Client: The target is the Alba-like domain-containing protein from Paramecium, annotated as binding DNA or RNA. Its sequence is: MKIHKKAAFNEIFVKHDAHINRYIKRIIQLFEEGIQTVLIHGLSASIEKCVRIALQIIDQYCGITYKIKTSSQDNKSGIHIELKKQLLI
The starting binder, a nanobody numbered sequentially along its chain, is: DVQLVESGGGLVQPGGSLRLSCAASESISSSDFMAWYRQGPGEQRELVAVIIDEENKVYADSVKGRFTISRDNAKNMVYLLMSNLRPEDTAVYYCNRLRNGPWGQGTQVTVSS

Computed backbone of the complex, before any changes:
Amino acid sequence: MKIHKKAAFNEIFVKHDAHINRYIKRIIQLFEEGIQTVLIHGLSASIEKCVRIALQIIDQYCGITYKIKTSSQDNKSGIHIELKKQLLI
Amino acid sequence: DVQLVESGGGLVQPGGSLRLSCAASESISSSDFMAWYRQGPGEQRELVAVIIDEENKVYADSVKGRFTISRDNAKNMVYLLMSNLRPEDTAVYYCNRLRNGPWGQGTQVTVSS
């Protein structure tokens, strides 16, 4: 039995030439729809923008936790940031 | 605001090494993301390295394997160890918090024979 991995709609691959606000709005929309975890990815030139998106979300919302992983393959660097919105009692 | 002062630049031959230092005017939180940028002649400022903590560092493709970012929070310092330097590494180097903060004057690195 094959298990389909991870809902693609909660994964965002950041493009270096796209405006940050589009990603911010998408992440906020996902949280408002009840999605608790969003994974954003920045490769090479997109690393800076990926980090700035995450920091803006963290600054804008209470109760955001994050986990970071980095990747290094074939001379390409990447950052992978999990943003989790805590639903508190 | 935190003020950041870069130092340690200079003239170095290809293949040489330099260690850049960034002194912060206030304590750097362990949760602050710190970064080095560089700007070559006529170019836009580009990200060189980011450090979140000692286990989480990321580098621009062009410097990976040659540069090492580190931090000493007790001393409010961030460092960039540059090895095997090349002429294309010639730039003014800046450190910054990856939030809207002021830029320092930078430190010039010139790699030339």
Where does the binder sit?

Consultant: On a patch of target helix and strand. Binder Phe33 packs on target Val51, Leu55, Tyr66 and Ile68, while Ile52 also meets Ile68. Val58 and Leu47 cover target Ile47, and Leu98 lies on Val51. Polar contacts surround this oily centre: Tyr37 hydrogen-bonds to target Glu48 and Arg52, Asp61 to Ser44, Lys64 to Ser72, and Arg99 forms a salt bridge with Asp59. All of this, structures and binding effects alike, is computed, not measured in a laboratory.

Client: The first step pairs p.Asn56Thr with p.Tyr59His, both in CDR2. Asn56 only grazes target Ile68 and Lys69; the backbone of Tyr59 hydrogen-bonds to Ser77. What happens?

Consultant: The pair is predicted to be advantageous, so both swaps enter the working design. Thr56 now packs on Ile68, and His59 keeps the backbone bond. Threonine's methyl group probably suits an oily neighbour better than asparagine's amide, though the two swaps are not separated.

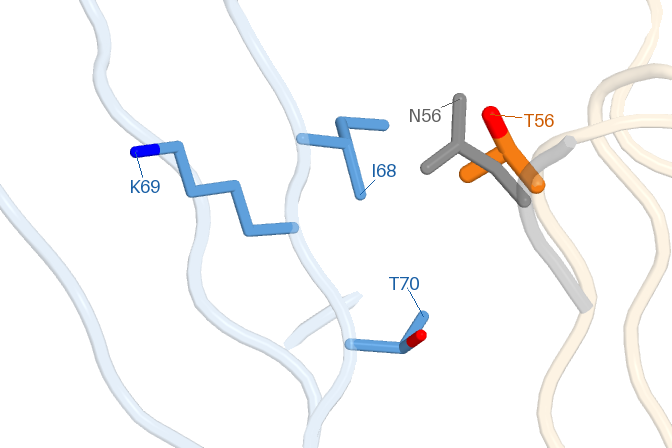
Close-up of p.Asn56Thr near target Ile68, Lys69 and Thr70, with the old side chain gray, the new one orange and the target blue. Throughout, dashed lines are the polar contacts of just the one model drawn; the text goes by what most predictions agree on, which may be fewer bonds.

Client: Next come p.Phe33Leu in CDR1 and p.Leu98Glu in CDR3. Phe33 covers Val51, Leu55, Tyr66 and Ile68; Leu98 packs on Val51 and Arg52.

Consultant: This version ranks far lower, and the working design stays as it is. The model finds no dependable placement, so new contacts can't be read. A likely factor is the loss of oily surface, as leucine lacks the aromatic ring and glutamate brings a charge.

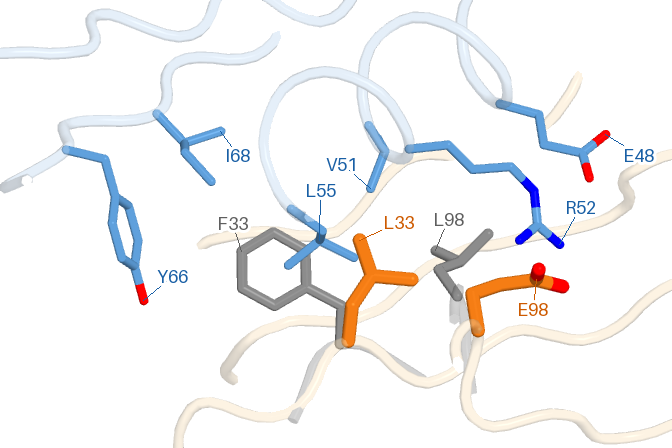
Close-up of p.Phe33Leu and p.Leu98Glu, laid onto the earlier design's pose, near target Glu48, Val51, Arg52, Leu55, Tyr66 and Ile68.

Client: What about p.Lys57Arg, p.Val58Lys and p.Leu98Phe together? Lys57 just brushes target Thr70, Val58 packs on Ile47, and Leu98 on Val51 and Arg52.

Consultant: Predicted affinity falls steeply, and none of the three is kept. Again the docked arrangement is too uncertain to interpret. Putting a charged lysine where valine meets Ile47 is a plausible contributor, but the swaps can't be told apart.

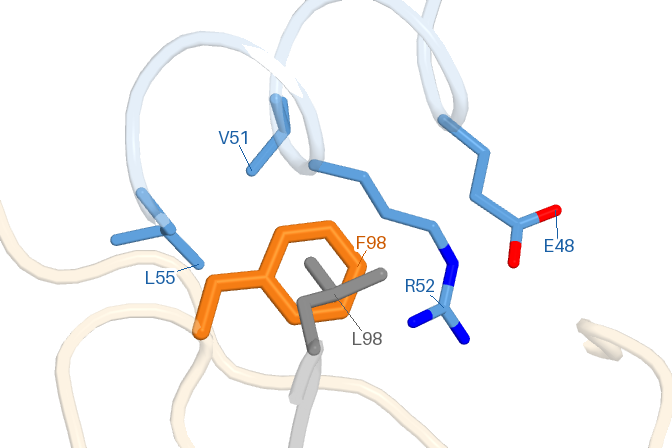
Close-up of p.Leu98Phe near target Glu48, Val51, Arg52 and Leu55.

Client: And p.Val58Tyr, p.Leu98Phe and p.Arg99Phe? Val58 and Leu98 have the same contacts as before, and Arg99 packs on Leu55 and Asp59 while holding its salt bridge to Asp59.

Consultant: The trio is predicted to be very damaging, so the working design is unchanged. No trustworthy pose emerges. Phenylalanine at 99 cannot pair with the negative charge of Asp59, which may account for part of the drop.

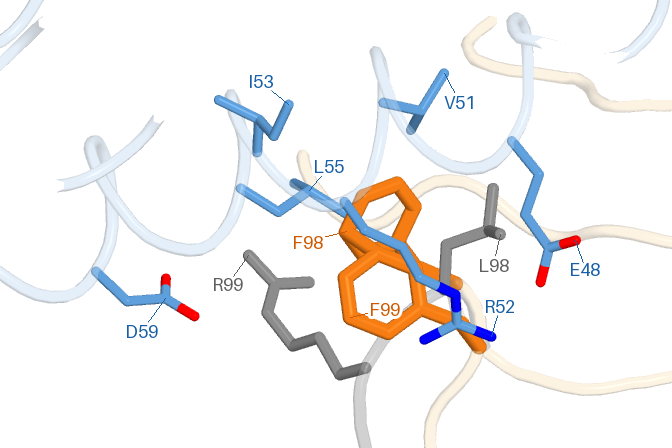
Close-up of p.Leu98Phe and p.Arg99Phe, laid onto the earlier design's pose, near target Glu48, Val51, Arg52, Ile53, Leu55 and Asp59.

Client: The next step combines p.Phe33Trp, p.Arg99Lys and p.Asn100Asp. Phe33 and Arg99 have the contacts already described; Asn100 merely skims Arg52.

Consultant: It is predicted to bind better, and all three swaps join the working design. Trp33 keeps the contacts of Phe33, adds packing on Ala54 and Ile58, and hydrogen-bonds to Tyr66. Lys99 retains the salt bridge to Asp59 but no longer packs on Leu55, Asp100 has no lasting contact, and the backbone of Leu98 now bonds to Arg52. Tryptophan's larger aromatic surface is the likeliest help, though not proven alone.

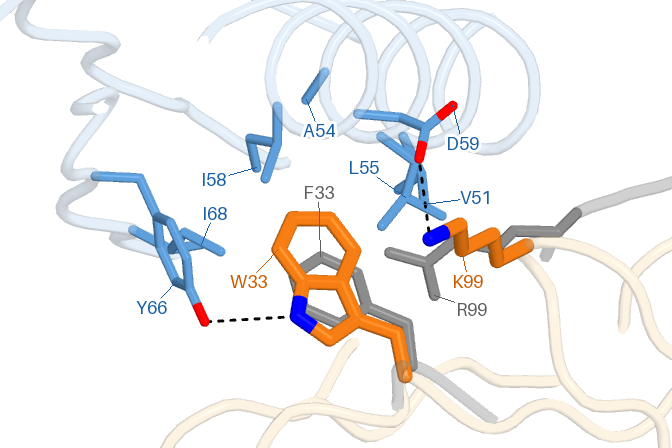
Close-up of p.Phe33Trp and p.Arg99Lys near target Val51, Ala54, Leu55, Ile58, Asp59, Tyr66 and Ile68.

Client: Now p.Thr56Arg, p.His59Gln and p.Leu98Tyr. Thr56 packs on Ile68, and the backbones of His59 and Leu98 bond to Ser77 and Arg52.

Consultant: This one ranks far lower and is dropped. The binder shifts on the target: Arg56 packs on Leu55 but sits close to Arg52, Gln59 only skims Ile68, and Tyr98 has little more than a glancing touch on Ala45. Trp33 also loses Ala54, Ile58 and its bond to Tyr66. Repulsion between the two arginines may contribute.

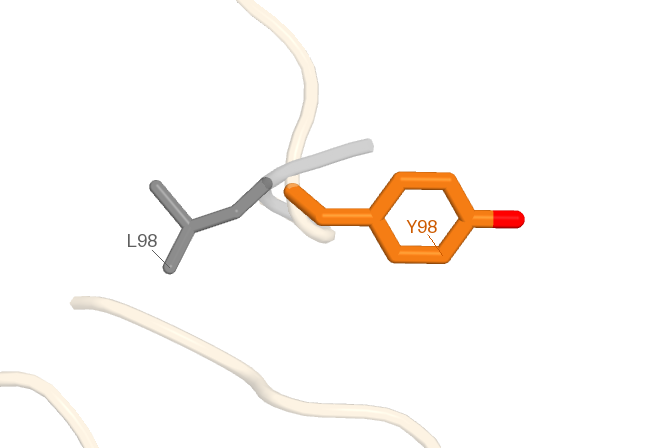
Close-up of p.Leu98Tyr, with the old binder laid onto the new pose and no target residue close enough to be drawn.

Client: Then p.Trp33Phe with p.Lys57His. Trp33 spans Val51, Ala54, Leu55, Ile58, Tyr66 and Ile68; Lys57 still only brushes Thr70.

Consultant: The pair is predicted to bind worse, by a clear but not drastic margin, and the working design stands. Phe33 gives up Ala54, Ile58 and the Tyr66 bond, while His57 touches Thr70 as lightly as lysine did. Leu98 regains packing on Val51 and Arg52 but loses its backbone bond. The smaller ring at 33 probably matters.

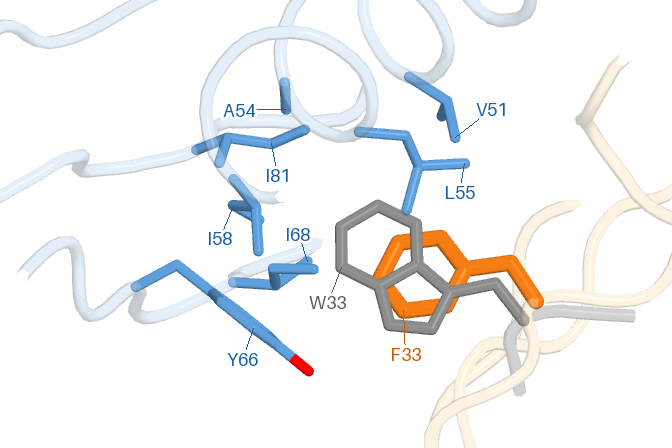
Close-up of p.Trp33Phe near target Val51, Ala54, Leu55, Ile58, Tyr66, Ile68 and Ile81.

Client: How do p.Leu98Glu and p.Lys99Thr fare? The backbone of Leu98 bonds to Arg52, and Lys99 packs on Asp59 and forms the salt bridge.

Consultant: Predicted affinity drops sharply, so neither swap is carried forward. The model offers no reliable pose to inspect. Uncharged threonine can't replace lysine's salt bridge, a probable part of the cost.

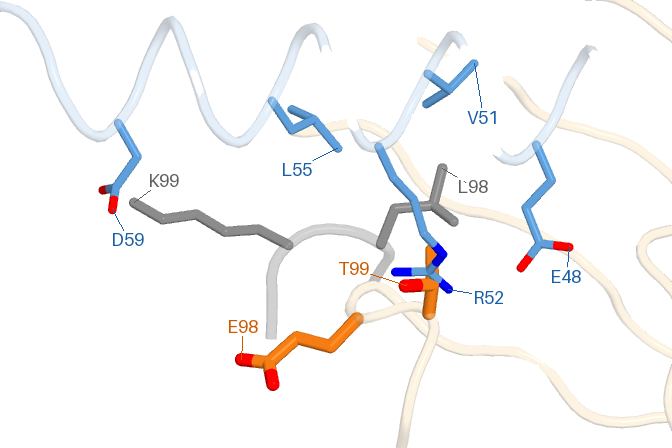
Close-up of p.Leu98Glu and p.Lys99Thr, laid onto the earlier design's pose, near target Glu48, Val51, Arg52, Leu55 and Asp59.

Client: Consider p.Ile52Tyr, p.Lys57Asp and p.Leu98Ile. Ile52 packs on Ile68, Lys57 grazes Thr70, and Leu98 has its backbone bond to Arg52.

Consultant: It is predicted to bind far more weakly, and the working design holds. Yet several contacts grow: Tyr52 reaches Tyr66 as well as Ile68, Ile98 packs on Val51, Arg52 and Leu55, and Asp100 pairs with Arg52. Against that, Trp33 loses Ala54 and Ile58, and Tyr37 loses its bond to Arg52. The contacts don't clearly explain so large a fall.

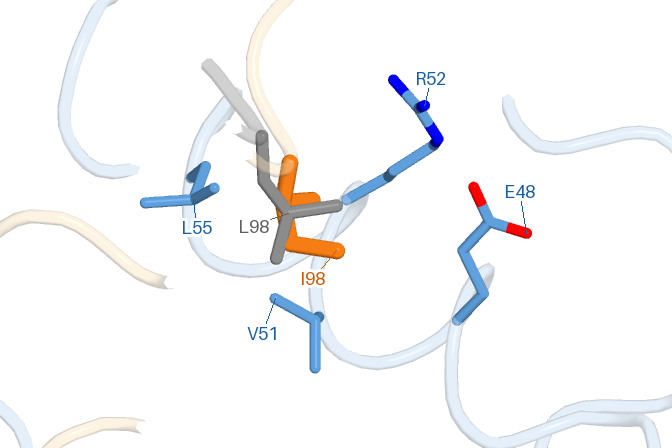
Close-up of p.Leu98Ile near target Glu48, Val51, Arg52 and Leu55.

Client: Next, p.Trp33Tyr, p.Val58Ile and p.Leu98Phe, at the broad Trp33 contact, the Ile47 contact and the backbone bond to Arg52.

Consultant: The combination ranks much lower, and all three are left out. With no settled pose, there are no new contacts to compare. Each replacement is still largely oily or aromatic, so broad chemical type alone doesn't explain the result.

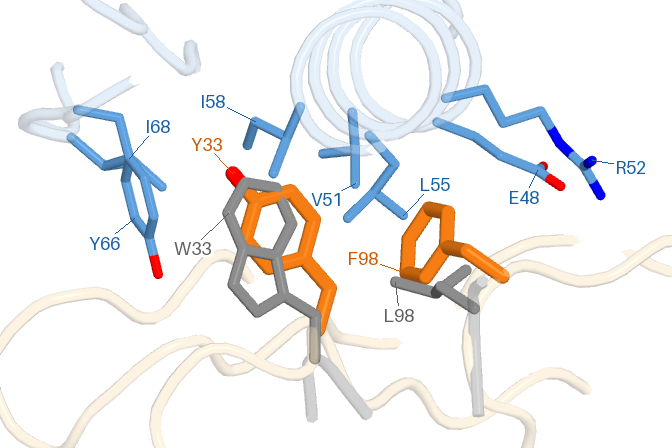
Close-up of p.Trp33Tyr and p.Leu98Phe near target Glu48, Val51, Arg52, Leu55, Ile58, Tyr66 and Ile68.

Client: And p.Ile52Leu with p.Asn96Arg? Ile52 packs on Ile68; Asn96, in CDR3, barely reaches Arg52.

Consultant: The pair is predicted to be strongly damaging, leaving the working design alone. Leu52 still packs on Ile68, but Arg96 makes no lasting contact, and Arg52 loses its bonds to both Tyr37 and the Leu98 backbone. Another positive charge near Arg52 may be unwelcome.

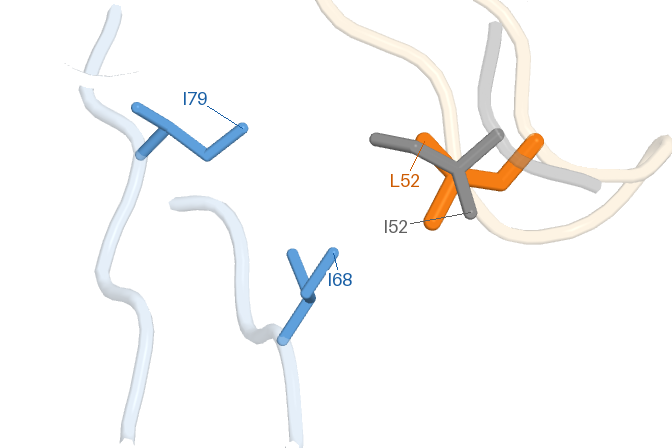
Close-up of p.Ile52Leu near target Ile68 and Ile79.

Client: What do p.Trp33Phe, p.His59Tyr and p.Lys99Arg do? They affect the Trp33 packing, the backbone bond to Ser77 and the Asp59 salt bridge.

Consultant: This version ranks lower, though not disastrously, and isn't adopted. Phe33 again lacks Ala54, Ile58 and the Tyr66 bond. Tyr59 keeps its backbone bond, and Arg99 keeps the salt bridge while packing on Leu55 instead of Asp59. Reduced aromatic surface at 33 is the likeliest weakness.

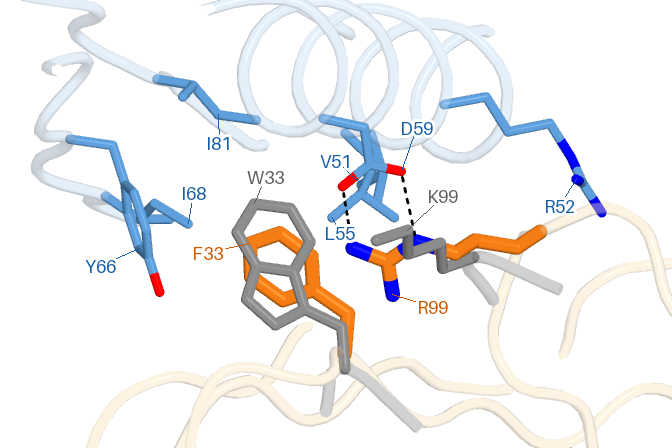
Close-up of p.Trp33Phe and p.Lys99Arg near target Val51, Arg52, Leu55, Asp59, Tyr66, Ile68 and Ile81.

Client: Try p.Val58Asn with p.Lys99Arg, at the Ile47 packing and the Asp59 salt bridge.

Consultant: Predicted affinity falls a long way, so the working design remains. Asn58 still packs on Ile47 and even adds a hydrogen bond to the backbone of Gly78; Arg99 keeps the salt bridge but not the packing on Asp59. Those contacts don't account for the size of the loss.

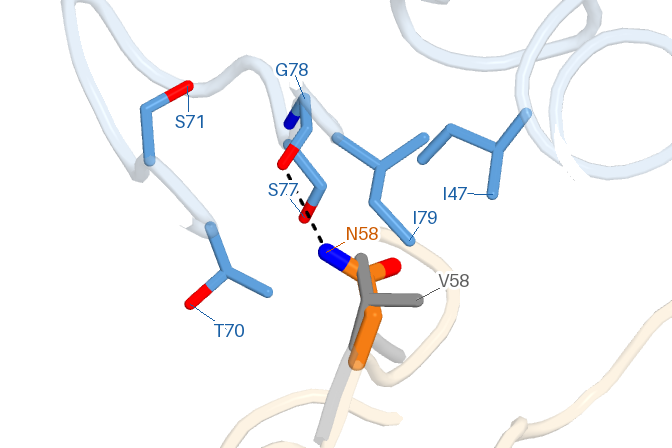
Close-up of p.Val58Asn near target Ile47, Thr70, Ser71, Ser77, Gly78 and Ile79.

Client: And p.Thr56Val with p.Val58Ser? Thr56 packs on Ile68, Val58 on Ile47.

Consultant: Together they are predicted to bind much more weakly, and neither is kept. Val56 still covers Ile68, but Ser58 only skims Ile47, Thr70, Ser77 and Gly78. Trp33 loses its bond to Tyr66, and Leu98 trades its backbone bond for packing on Val51. Serine is smaller and more polar than valine, a likely handicap beside Ile47.

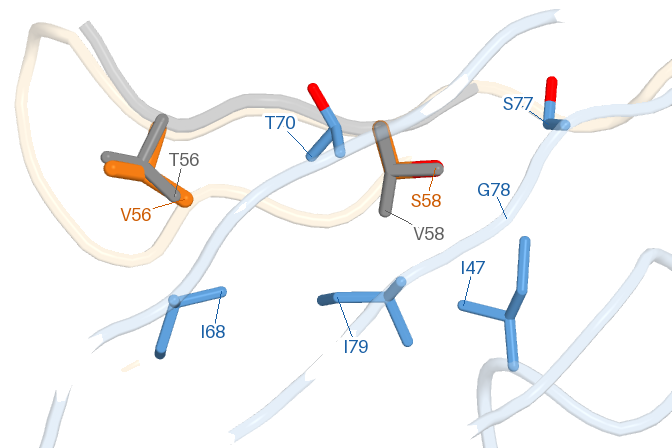
Close-up of p.Thr56Val and p.Val58Ser near target Ile47, Ile68, Thr70, Ser77, Gly78 and Ile79.

Client: Then p.Trp33Val, p.Lys57Phe and p.Lys99Ile, replacing the broad aromatic contact, the light touch on Thr70 and the salt bridge.

Consultant: The trio ranks far below the working design, which is retained. The binder moves; Val33 packs only on Glu48, while Phe57 and Ile99 find no stable partner. Losing both the aromatic ring and the charge that pairs with Asp59 probably hurts.

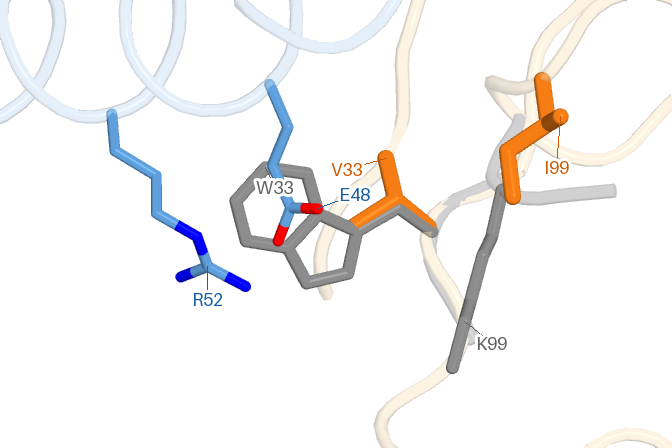
Close-up of p.Trp33Val and p.Lys99Ile, with the old binder laid onto the new pose, near target Glu48 and Arg52.

Client: What of p.Trp33Ala, p.Val58Thr and p.Lys99Asn, at those same aromatic and salt-bridge positions plus the Ile47 contact?

Consultant: They are predicted to be severely damaging, and none is accepted. No convincing pose is available. Alanine removes nearly all of tryptophan's bulk, and asparagine lacks lysine's charge; either could contribute.

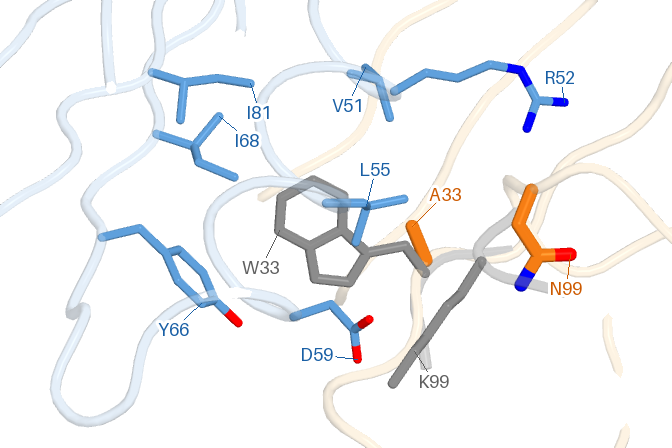
Close-up of p.Trp33Ala and p.Lys99Asn, laid onto the earlier design's pose, near target Val51, Arg52, Leu55, Asp59, Tyr66, Ile68 and Ile81.

Client: Which design stands as the overall best?

Consultant: The one carrying p.Phe33Trp, p.Asn56Thr, p.Tyr59His, p.Arg99Lys and p.Asn100Asp. It ranks far higher than the start, and its modelled interface is confident. Its sequence is: DVQLVESGGGLVQPGGSLRLSCAASESISSSDWMAWYRQGPGEQRELVAVIIDEETKVHADSVKGRFTISRDNAKNMVYLLMSNLRPEDTAVYYCNRLKDGPWGQGTQVTVSS

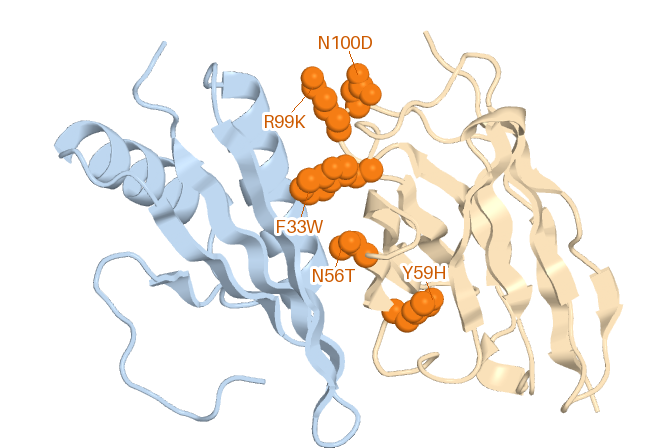
The whole final complex, target pale blue and binder pale orange, with the side chains that differ from the start as orange spheres.

Client: So what does this target want from a binder?

Consultant: The predictions favor a large aromatic at 33, above all tryptophan, over the oily patch of Val51, Leu55, Tyr66 and Ile68. Phenylalanine ranks lower in both steps that bring it back, and smaller residues sit in far weaker designs, always alongside other swaps. At 99, they favor a positive charge facing Asp59. Lysine is in the best design, arginine also keeps the salt bridge, and every uncharged replacement appears in a design that falls sharply.

Valine at 58, against Ile47, and leucine at 98, near Val51 and Arg52, are best left alone: every step that changes either ranks far lower, even with oily substitutes, though never in isolation. Ile52, against Ile68, looks similar on less evidence. At 56, threonine is favored, while arginine risks crowding Arg52 with like charge. Position 59 contributes through its backbone, so its side chain is harder to judge, and no swap at 57 appears in an improved design. Above all, avoid giving up the aromatic at 33 or the charge at 99, and don't assume that added contacts mean better predicted binding.